A tyrosine on one helix of the target, a BFN domain-containing protein from Bacillota, lay where all three binding loops of a nanobody met. All structures and binding effects described here were computed, and none was measured in a laboratory.

Target sequence: MRISLLSIEGKTYPLVFSLNAAEQIEDEYIPVTKMVDCLLEPEKFKKNSISLVKDIVYIMICEGIRYCTRKEIKQQDGKELILDIPDKESLYEDIGYEDSGILTEAMYSTLVKSKKKESTTK

Starting nanobody: QGQLVESGGGLVQPGGSLRLSCADAGDISNVFFMAWYRQAPGKERELVARILSEGSILYADFVKGRFTISRDNAKSTLYLQMNSLKPEDTAMYYCARRDYGWDSELYWGQGTRVTVSA

The two are predicted to dock like this:
């Protein structure tokens, strides 16, 4: 399982797109096959685009924290990870509208990392 | 903006080839995707090919293996290799770029003309 990182105000969170995250996103929001489309054409999702990306990223953070806690991963790329599941409202209080690129990039990076199969070439 | 400059268009016979280039002089660190679009006279602008920052590529159905999009990050240049050209490929071809973020807009080059005729 590949881990993406998102840093907010000096705190670094792990993101993972697991099968559990995919199931929760499909049950509550959009089909997994449409997740990249909401980033590519946000104007087509105008009514819900900000809230949708925030919700999906939060699910990925929670799964990242659970994964890293279970695997005893406390740091990645030289950065210490936040492993306490954050309150959703508090997490985003410190992100201004002008910082939307860090969220959309984090979501996209997490999706593409999880879609790559690890090489099993021996 | 206006930092995208296309080149490589021209007149070619059916079955011929052209290679389009798009120089991106801007800062590429925030690029989400780049793309080629085309617009034939009297028609709406349509996607030809798109390449995402991690390398994923989408081609329009009409391409059918005839075109290849690629990107050289060291030269900050996007390419479109067009083979087996047909008269219906005649159009203005535009380079486009979208950065990350929900307030990002797709921005365009000036276009390069491709004409395919006997």
């Amino acid at each position: 399982m590949r881990i993406s990182l998102l840093s907010i105000e000096g705190k670094t969170y792990p993101l993972v797109f697991s099968l559990n995250a995919a199931e929760q996103i499909e049950d509550e929001y959009i089909p997994v096959t449409k997740m990249v489309d909401c980033l590519l054409e946000p104007e087509k999702f105008k009514k819900n685009s900000i809230s949708l990306v925030k919700d999906i990223v939060y699910i990925m953070i929670c799964e990242g924290i659970r994964y890293c806690t279970r695997k005893e991963i406390k740091q990645q790329d030289g950065k210490e990870l936040i492993l306490d599941i954050p309150d959703k409202e508090s997490l985003y209080e410190d992100i201004g509208y002008e910082d939307s690129g860090i969220l959309t990039e984090a979501m996209y990076s997490t999706l593409v990392k999880s879609k790559k199969k690890e090489s099993t070439t021996k | 903006q206006g930092q995208l400059v296309e080149s490589g268009g021209g007149l070619v016979q059916p079955g011929g080839s052209l290679r389009l280039s798009c120089a991106d002089a801007g800062d590429i660190s925030n690029v989400f995707f780049m793309a080629w679009y085309r617009q034939a006279p009297g028609k709406e602008r349509e996607l030809v090919a798109r390449i995402l920052s991690e390398g994923s590529i989408l081609y329009a159905d009409f391409v059918k293996g005839r075109f290849t999009i690629s990107r050289d990050n060291a030269k900050s240049t996007l390419y479109l290799q067009m083979n087996s050209l047909k008269p219906e490929d005649t159009a203005m071809y535009y380079c486009a770029r979208r950065d990350y973020g929900w307030d990002s807009e797709l921005y365009w080059g000036q276009g390069t003309r491709v004409t395919v005729s006997a």

Numbering ran sequentially along each chain, without an antibody scheme. The tyrosine, target Y108, touched binder F32 in CDR1, L52 and E54 in CDR2, and Y100 in CDR3. Nearby, target L40 met binder F32, F33, R50, L52 and R98, while binder W102 covered a largely nonpolar patch around target I50 and V53. Each candidate was made by changing the incumbent, the best nanobody so far.

Following F to V at position 33, G to Q at 101 and W to S at 102, predicted binding was severely impaired. The original residues had touched target L40, T104 and the I50 patch, respectively. The candidate could not be placed reliably, and no single change could be blamed.

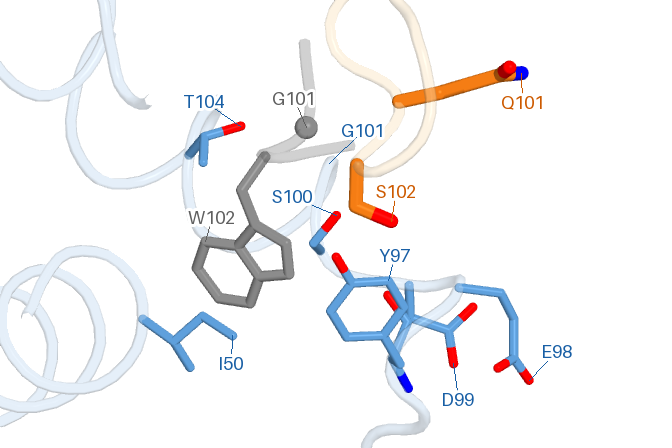
W to S at 102 and G to Q at 101 are overlaid on the earlier pose near target I50, Y97 and T104, with old side chains gray, new ones orange and target residues blue. Dashes in these pictures mark polar contacts in a single prediction; the discussion ignores those that don't recur across predictions.

The variant with G to A at position 101 was predicted to bind far less avidly than the incumbent. The glycine backbone had hydrogen-bonded to target T104, whereas alanine gave no dependable pose. This suggested that the loop needed glycine's flexibility or had no room for a methyl group.

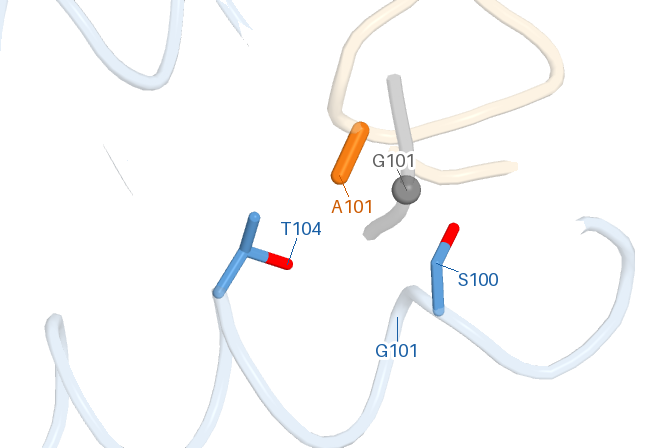
G to A at 101 is shown beside target S100, G101 and T104.

Combining F to H at position 32, G to A at 101 and D to S at 103 was flagged as much looser in predicted binding. The former contacts, including those of binder F32 with target L39, L40 and Y108, became uncertain. The alanine, already damaging alone, may have sufficed.

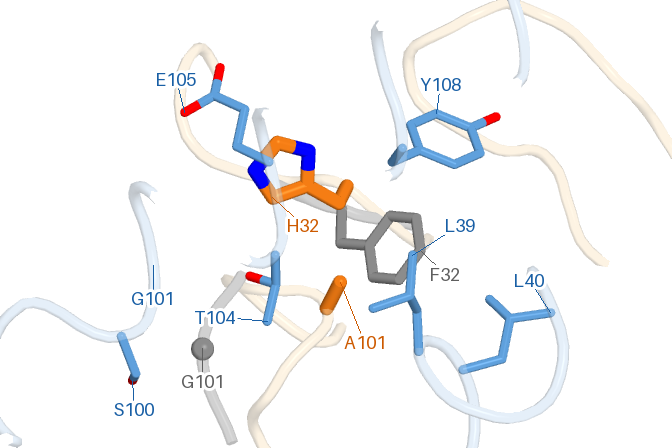
F to H at 32 and G to A at 101 are overlaid near target L40, T104 and Y108.

Under W to Q at position 102, modelled binding was worse. Tryptophan had rested against target I50, V53, Y97 and L103 and hydrogen-bonded to target S100. Glutamine yielded no settled arrangement, plausibly because a polar amide suited this greasy surface poorly.

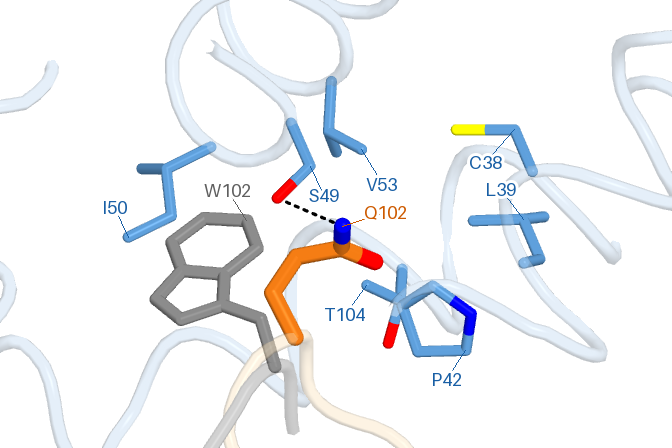
W to Q at 102 is shown with target S49, I50, V53 and T104.

Once L to R at position 52, G to V at 101 and D to E at 103 were in the sequence, expected affinity was far lower. Contacts with target L40, Y108, T104 and Y97 could no longer be assigned. Branched valine presumably fitted no better than alanine at 101, although its effect was not isolated.

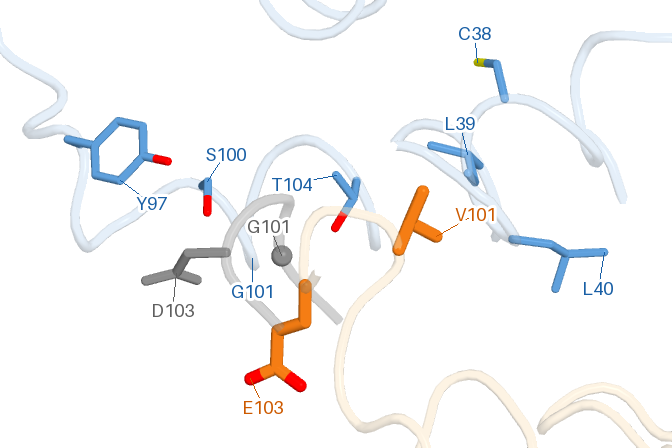
G to V at 101 and D to E at 103 are overlaid near target Y97, S100 and T104.

Following F to W at position 32, computed binding fell sharply. Phenylalanine had nestled among target L39, L40 and Y108, and the tryptophan candidate lacked a credible pose. The larger ring may have been too bulky for that space.

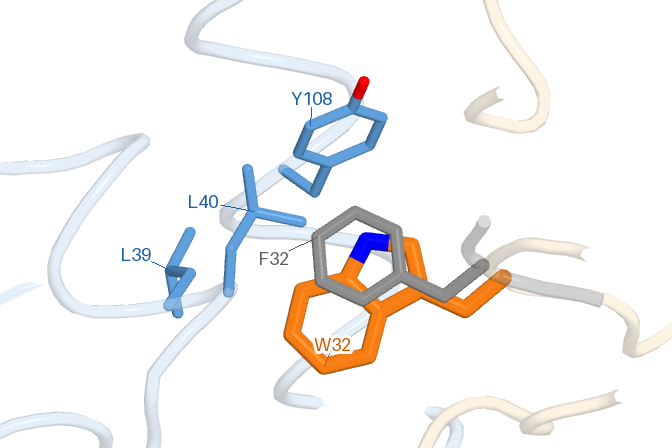
F to W at 32 is shown among target L39, L40 and Y108.

The candidate with L to Y at position 52, E to D at 54 and Y to E at 100 was expected to bind far less avidly. All three original residues had touched target Y108, binder E54 through a hydrogen bond as well. Disturbing that cluster was a plausible cause, but the new geometry was unresolved.

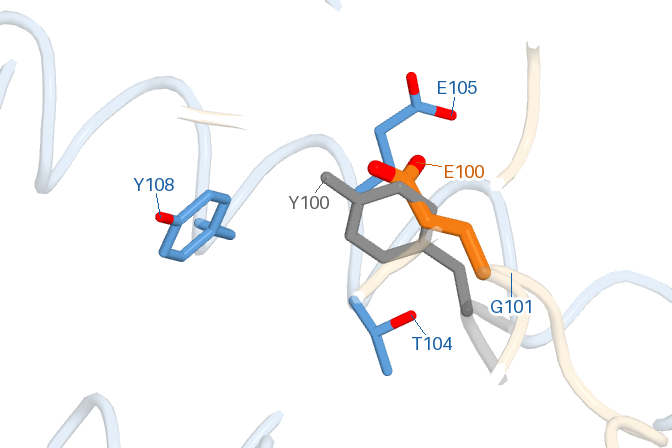
Y to E at 100 is overlaid near target G101, T104, E105 and Y108.

Pairing E to T at position 54 with W to N at 102 was predicted to give a much looser complex. Binder E54 had contacted target Y108 and V112, and asparagine, like glutamine, made position 102 polar. Without a trustworthy pose, the contributions remained unclear.

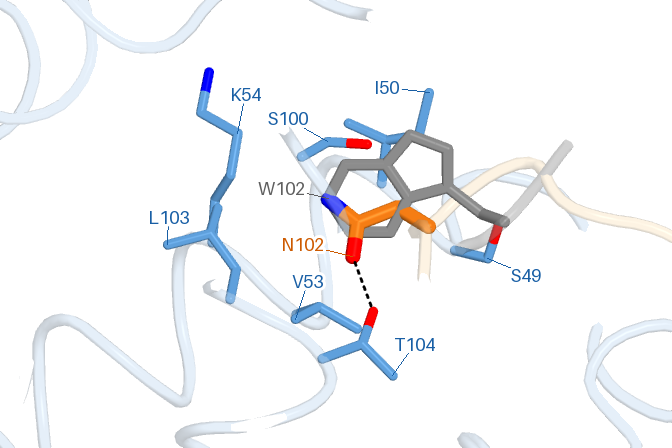
W to N at 102 is shown with target I50, V53, S100 and L103.

Under L to F at position 52, Y to L at 100 and D to G at 103, predicted binding was far worse. The old side chains had lain against target L40, Y108, E105 and Y97, while the new ones could not be located with confidence. The contacts did not reveal which change mattered.

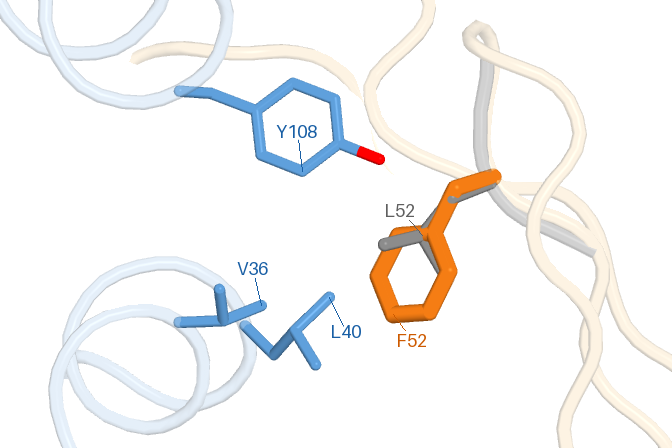
L to F at 52 is overlaid near target V36, L40 and Y108.

Once Y to H at position 100 and D to S at 103 were in place, expected affinity was about the same. Histidine kept the contacts with target G101, E105 and Y108, and serine still touched target Y97. Neither the tyrosine hydroxyl nor the aspartate charge seemed essential. The starting nanobody remained the incumbent.

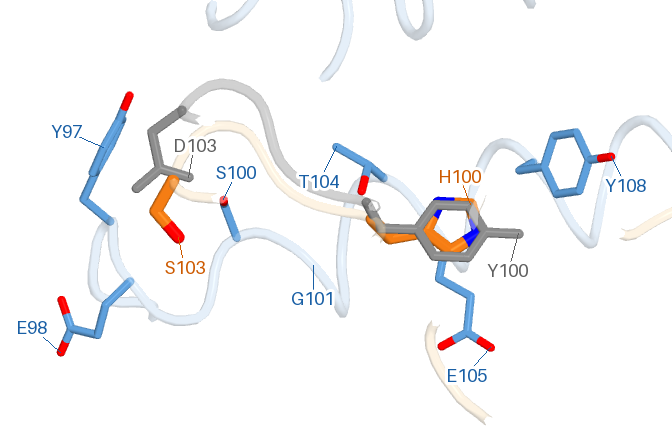
Y to H at 100 and D to S at 103 are shown with target Y97, E105 and Y108.

Following L to R at position 52 alone, modelled binding was greatly impaired. Leucine had sat against target L40 and Y108, whereas arginine left the complex poorly defined. A long, charged side chain probably did not suit these hydrophobic neighbours.

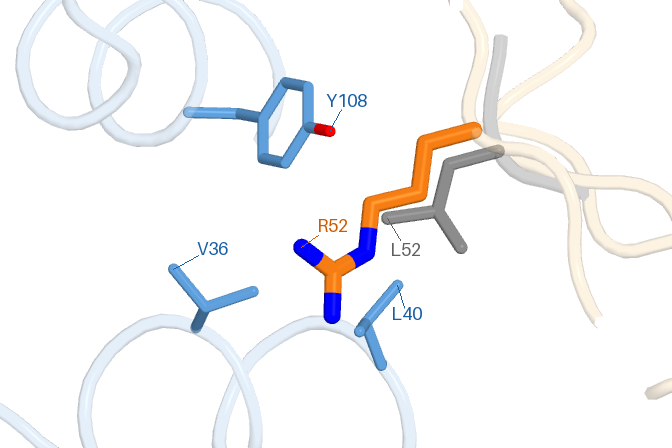
L to R at 52 is shown beside target V36, L40 and Y108.

The variant with Y to F at position 100 and D to Y at 103 was predicted to bind more avidly, and it became the incumbent. Phenylalanine kept the earlier contacts and added target T104, and binder E54 gained a backbone hydrogen bond with target Y108. The new tyrosine only grazed target Y97. Closer seating of the ring at 100 may have helped, but neither change was tested alone.

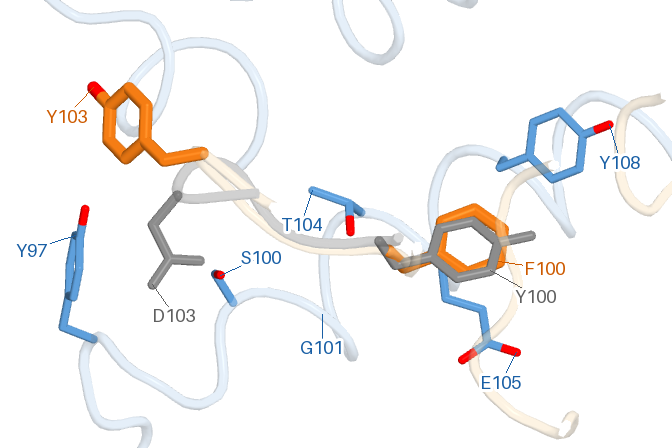
Y to F at 100 and D to Y at 103 are shown with target Y97, T104 and Y108.

A candidate carrying R to W at position 98, F to E at 100 and G to S at 101 was flagged as far looser in modelled binding. It had no reliable pose. It had given up the arginine that hydrogen-bonded to the target L40 backbone, the ring beside acidic target E105 and the sensitive glycine, any of which could have mattered.

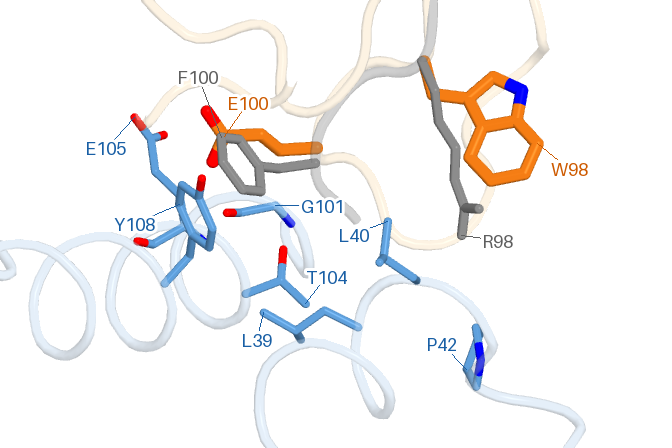
R to W at 98 and F to E at 100 are overlaid near target L40, P42, E105 and Y108.

Under F to Y at position 32 and Y to G at 103, computed binding was far worse. Binder Y32 retained the packing against target L39, L40 and Y108 and added a hydrogen bond to target T104. However, position 103 lost its faint contact, and the backbone bond between binder E54 and target Y108 disappeared. These modest differences did not explain so large a drop.

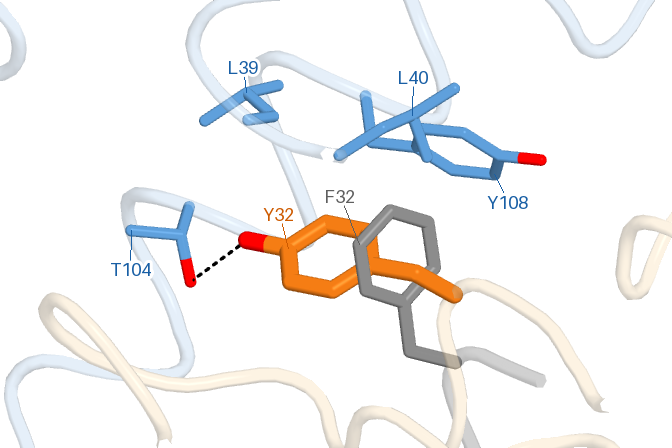
F to Y at 32 is shown among target L39, L40, T104 and Y108.

Once F to G at position 32, S to D at 53 and R to K at 98 were introduced, predicted affinity was far lower. Glycine removed the ring beside target L40, aspartate added charge near target Y108, and lysine lacked arginine's broad hydrogen-bonding group. Each was a possible cause, and the binding geometry was uncertain.

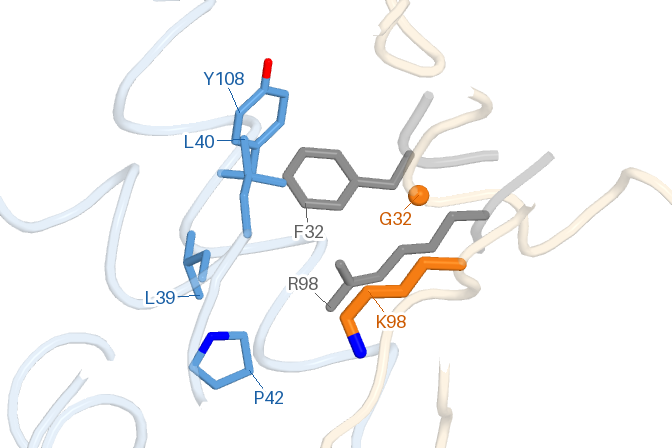
R to K at 98 and F to G at 32 are shown with target L39, L40, P42 and Y108.

Following S to I at position 29, F to P at 32 and F to N at 100, modelled binding deteriorated greatly. Binder S29 had only brushed target E105, so losing both rings against target Y108 seemed the likelier cause. No convincing pose emerged.

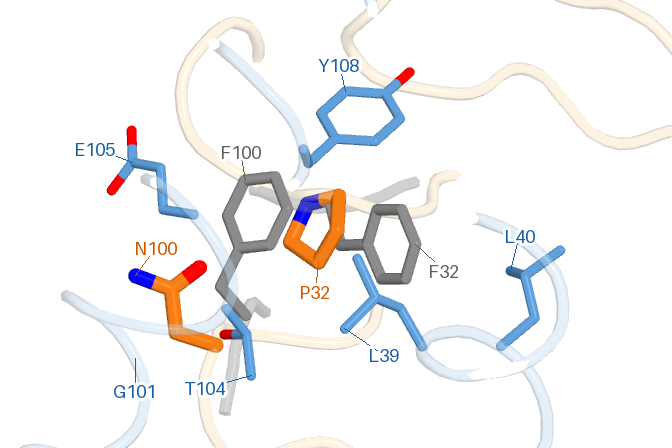
F to N at 100 and F to P at 32 are overlaid near target L40, T104 and Y108.

The candidate with G to S at position 55, Y to Q at 59 and W to I at 102 was expected to bind more avidly, and all three changes were carried forward. Positions 55 and 59 made no lasting target contact before or after. Isoleucine kept target I50, V53 and the backbone bond to S100, and traded target Y97 and T104 for S49. Binder Y103 now reached target S49 and I50, although binder E54 lost its backbone bond. A smaller hydrophobic residue may have let the loop settle closer, but its share was not isolated.

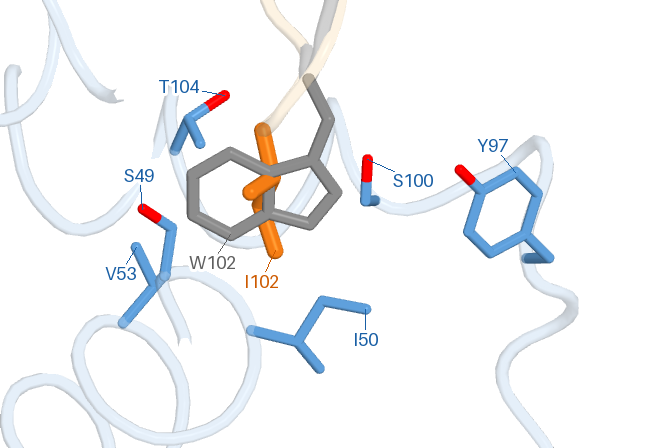
W to I at 102 is shown with target S49, I50, V53 and S100.

Joining L to P at position 52 with R to H at 98 was predicted to make the complex much looser. Proline scarcely reached target Y108, where leucine had packed, and histidine exchanged the hydrogen bond to the target L40 backbone for a glancing contact with target P42. Both replacements appeared too short, and proline may also have distorted CDR2.

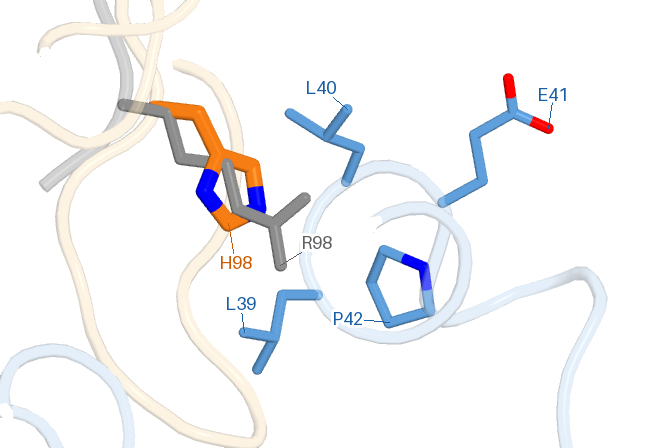
R to H at 98 is shown beside target L39, L40, E41 and P42.

Under S to I at position 53, predicted binding was better, and the change was kept. Serine had hardly met target Y108, whereas isoleucine lay against it, presumably offering the ring more nonpolar surface. Binder R98 also regained a salt bridge with target E43 seen in the starting design, while binder E54 lost contact with target V112.

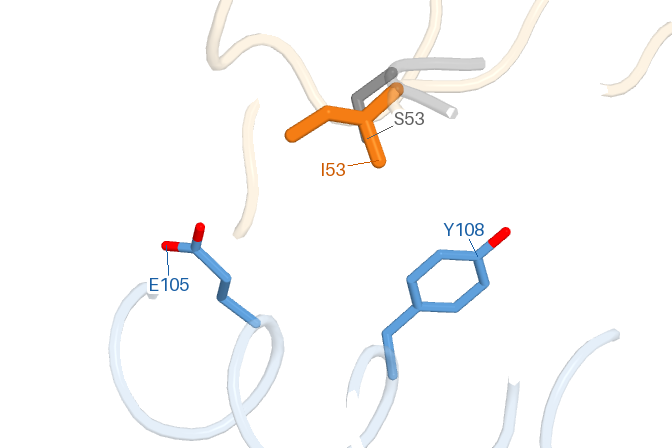
S to I at 53 is shown beside target E105 and Y108.

This candidate was the best overall, with a confidently modelled interface and far better predicted binding than the start. It carried S to I at position 53, G to S at 55, Y to Q at 59, Y to F at 100, W to I at 102 and D to Y at 103.

Final nanobody: QGQLVESGGGLVQPGGSLRLSCADAGDISNVFFMAWYRQAPGKERELVARILIESSILQADFVKGRFTISRDNAKSTLYLQMNSLKPEDTAMYYCARRDFGIYSELYWGQGTRVTVSA

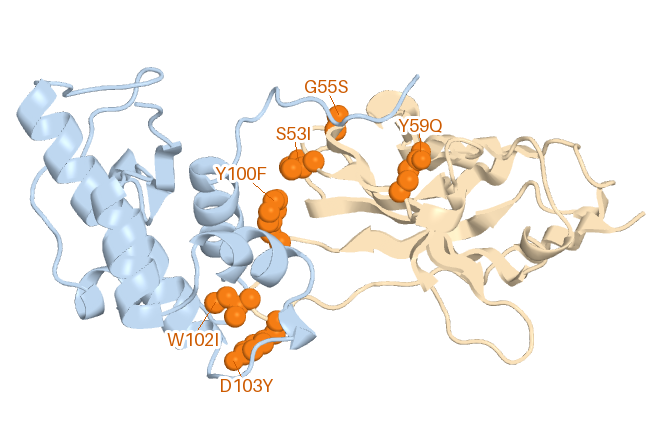
The final complex is shown with the target pale blue, the binder pale orange and side chains that differ from the start as orange spheres.

Overall, the predictions favored a close hydrophobic fit around target L40 and Y108. The binder supplied this through phenylalanine at 32 and 100, leucine at 52 and isoleucine at 53, supported by F33. The predictions also favored glycine at binder position 101 against target T104, and a hydrophobic residue at 102 against target I50 and V53, with binder Y103 alongside. The best design retained polar links from binder E54 to target Y108 and from binder R98 to target E43 and the L40 backbone, though neither binder residue was changed alone.

The clearest things to avoid in the binder were tryptophan at 32, arginine at 52, even a methyl side chain at 101 and a polar amide at 102. Combined changes also argued, less directly, against other replacements of F32, a nonaromatic residue at 100 and the loss of R98.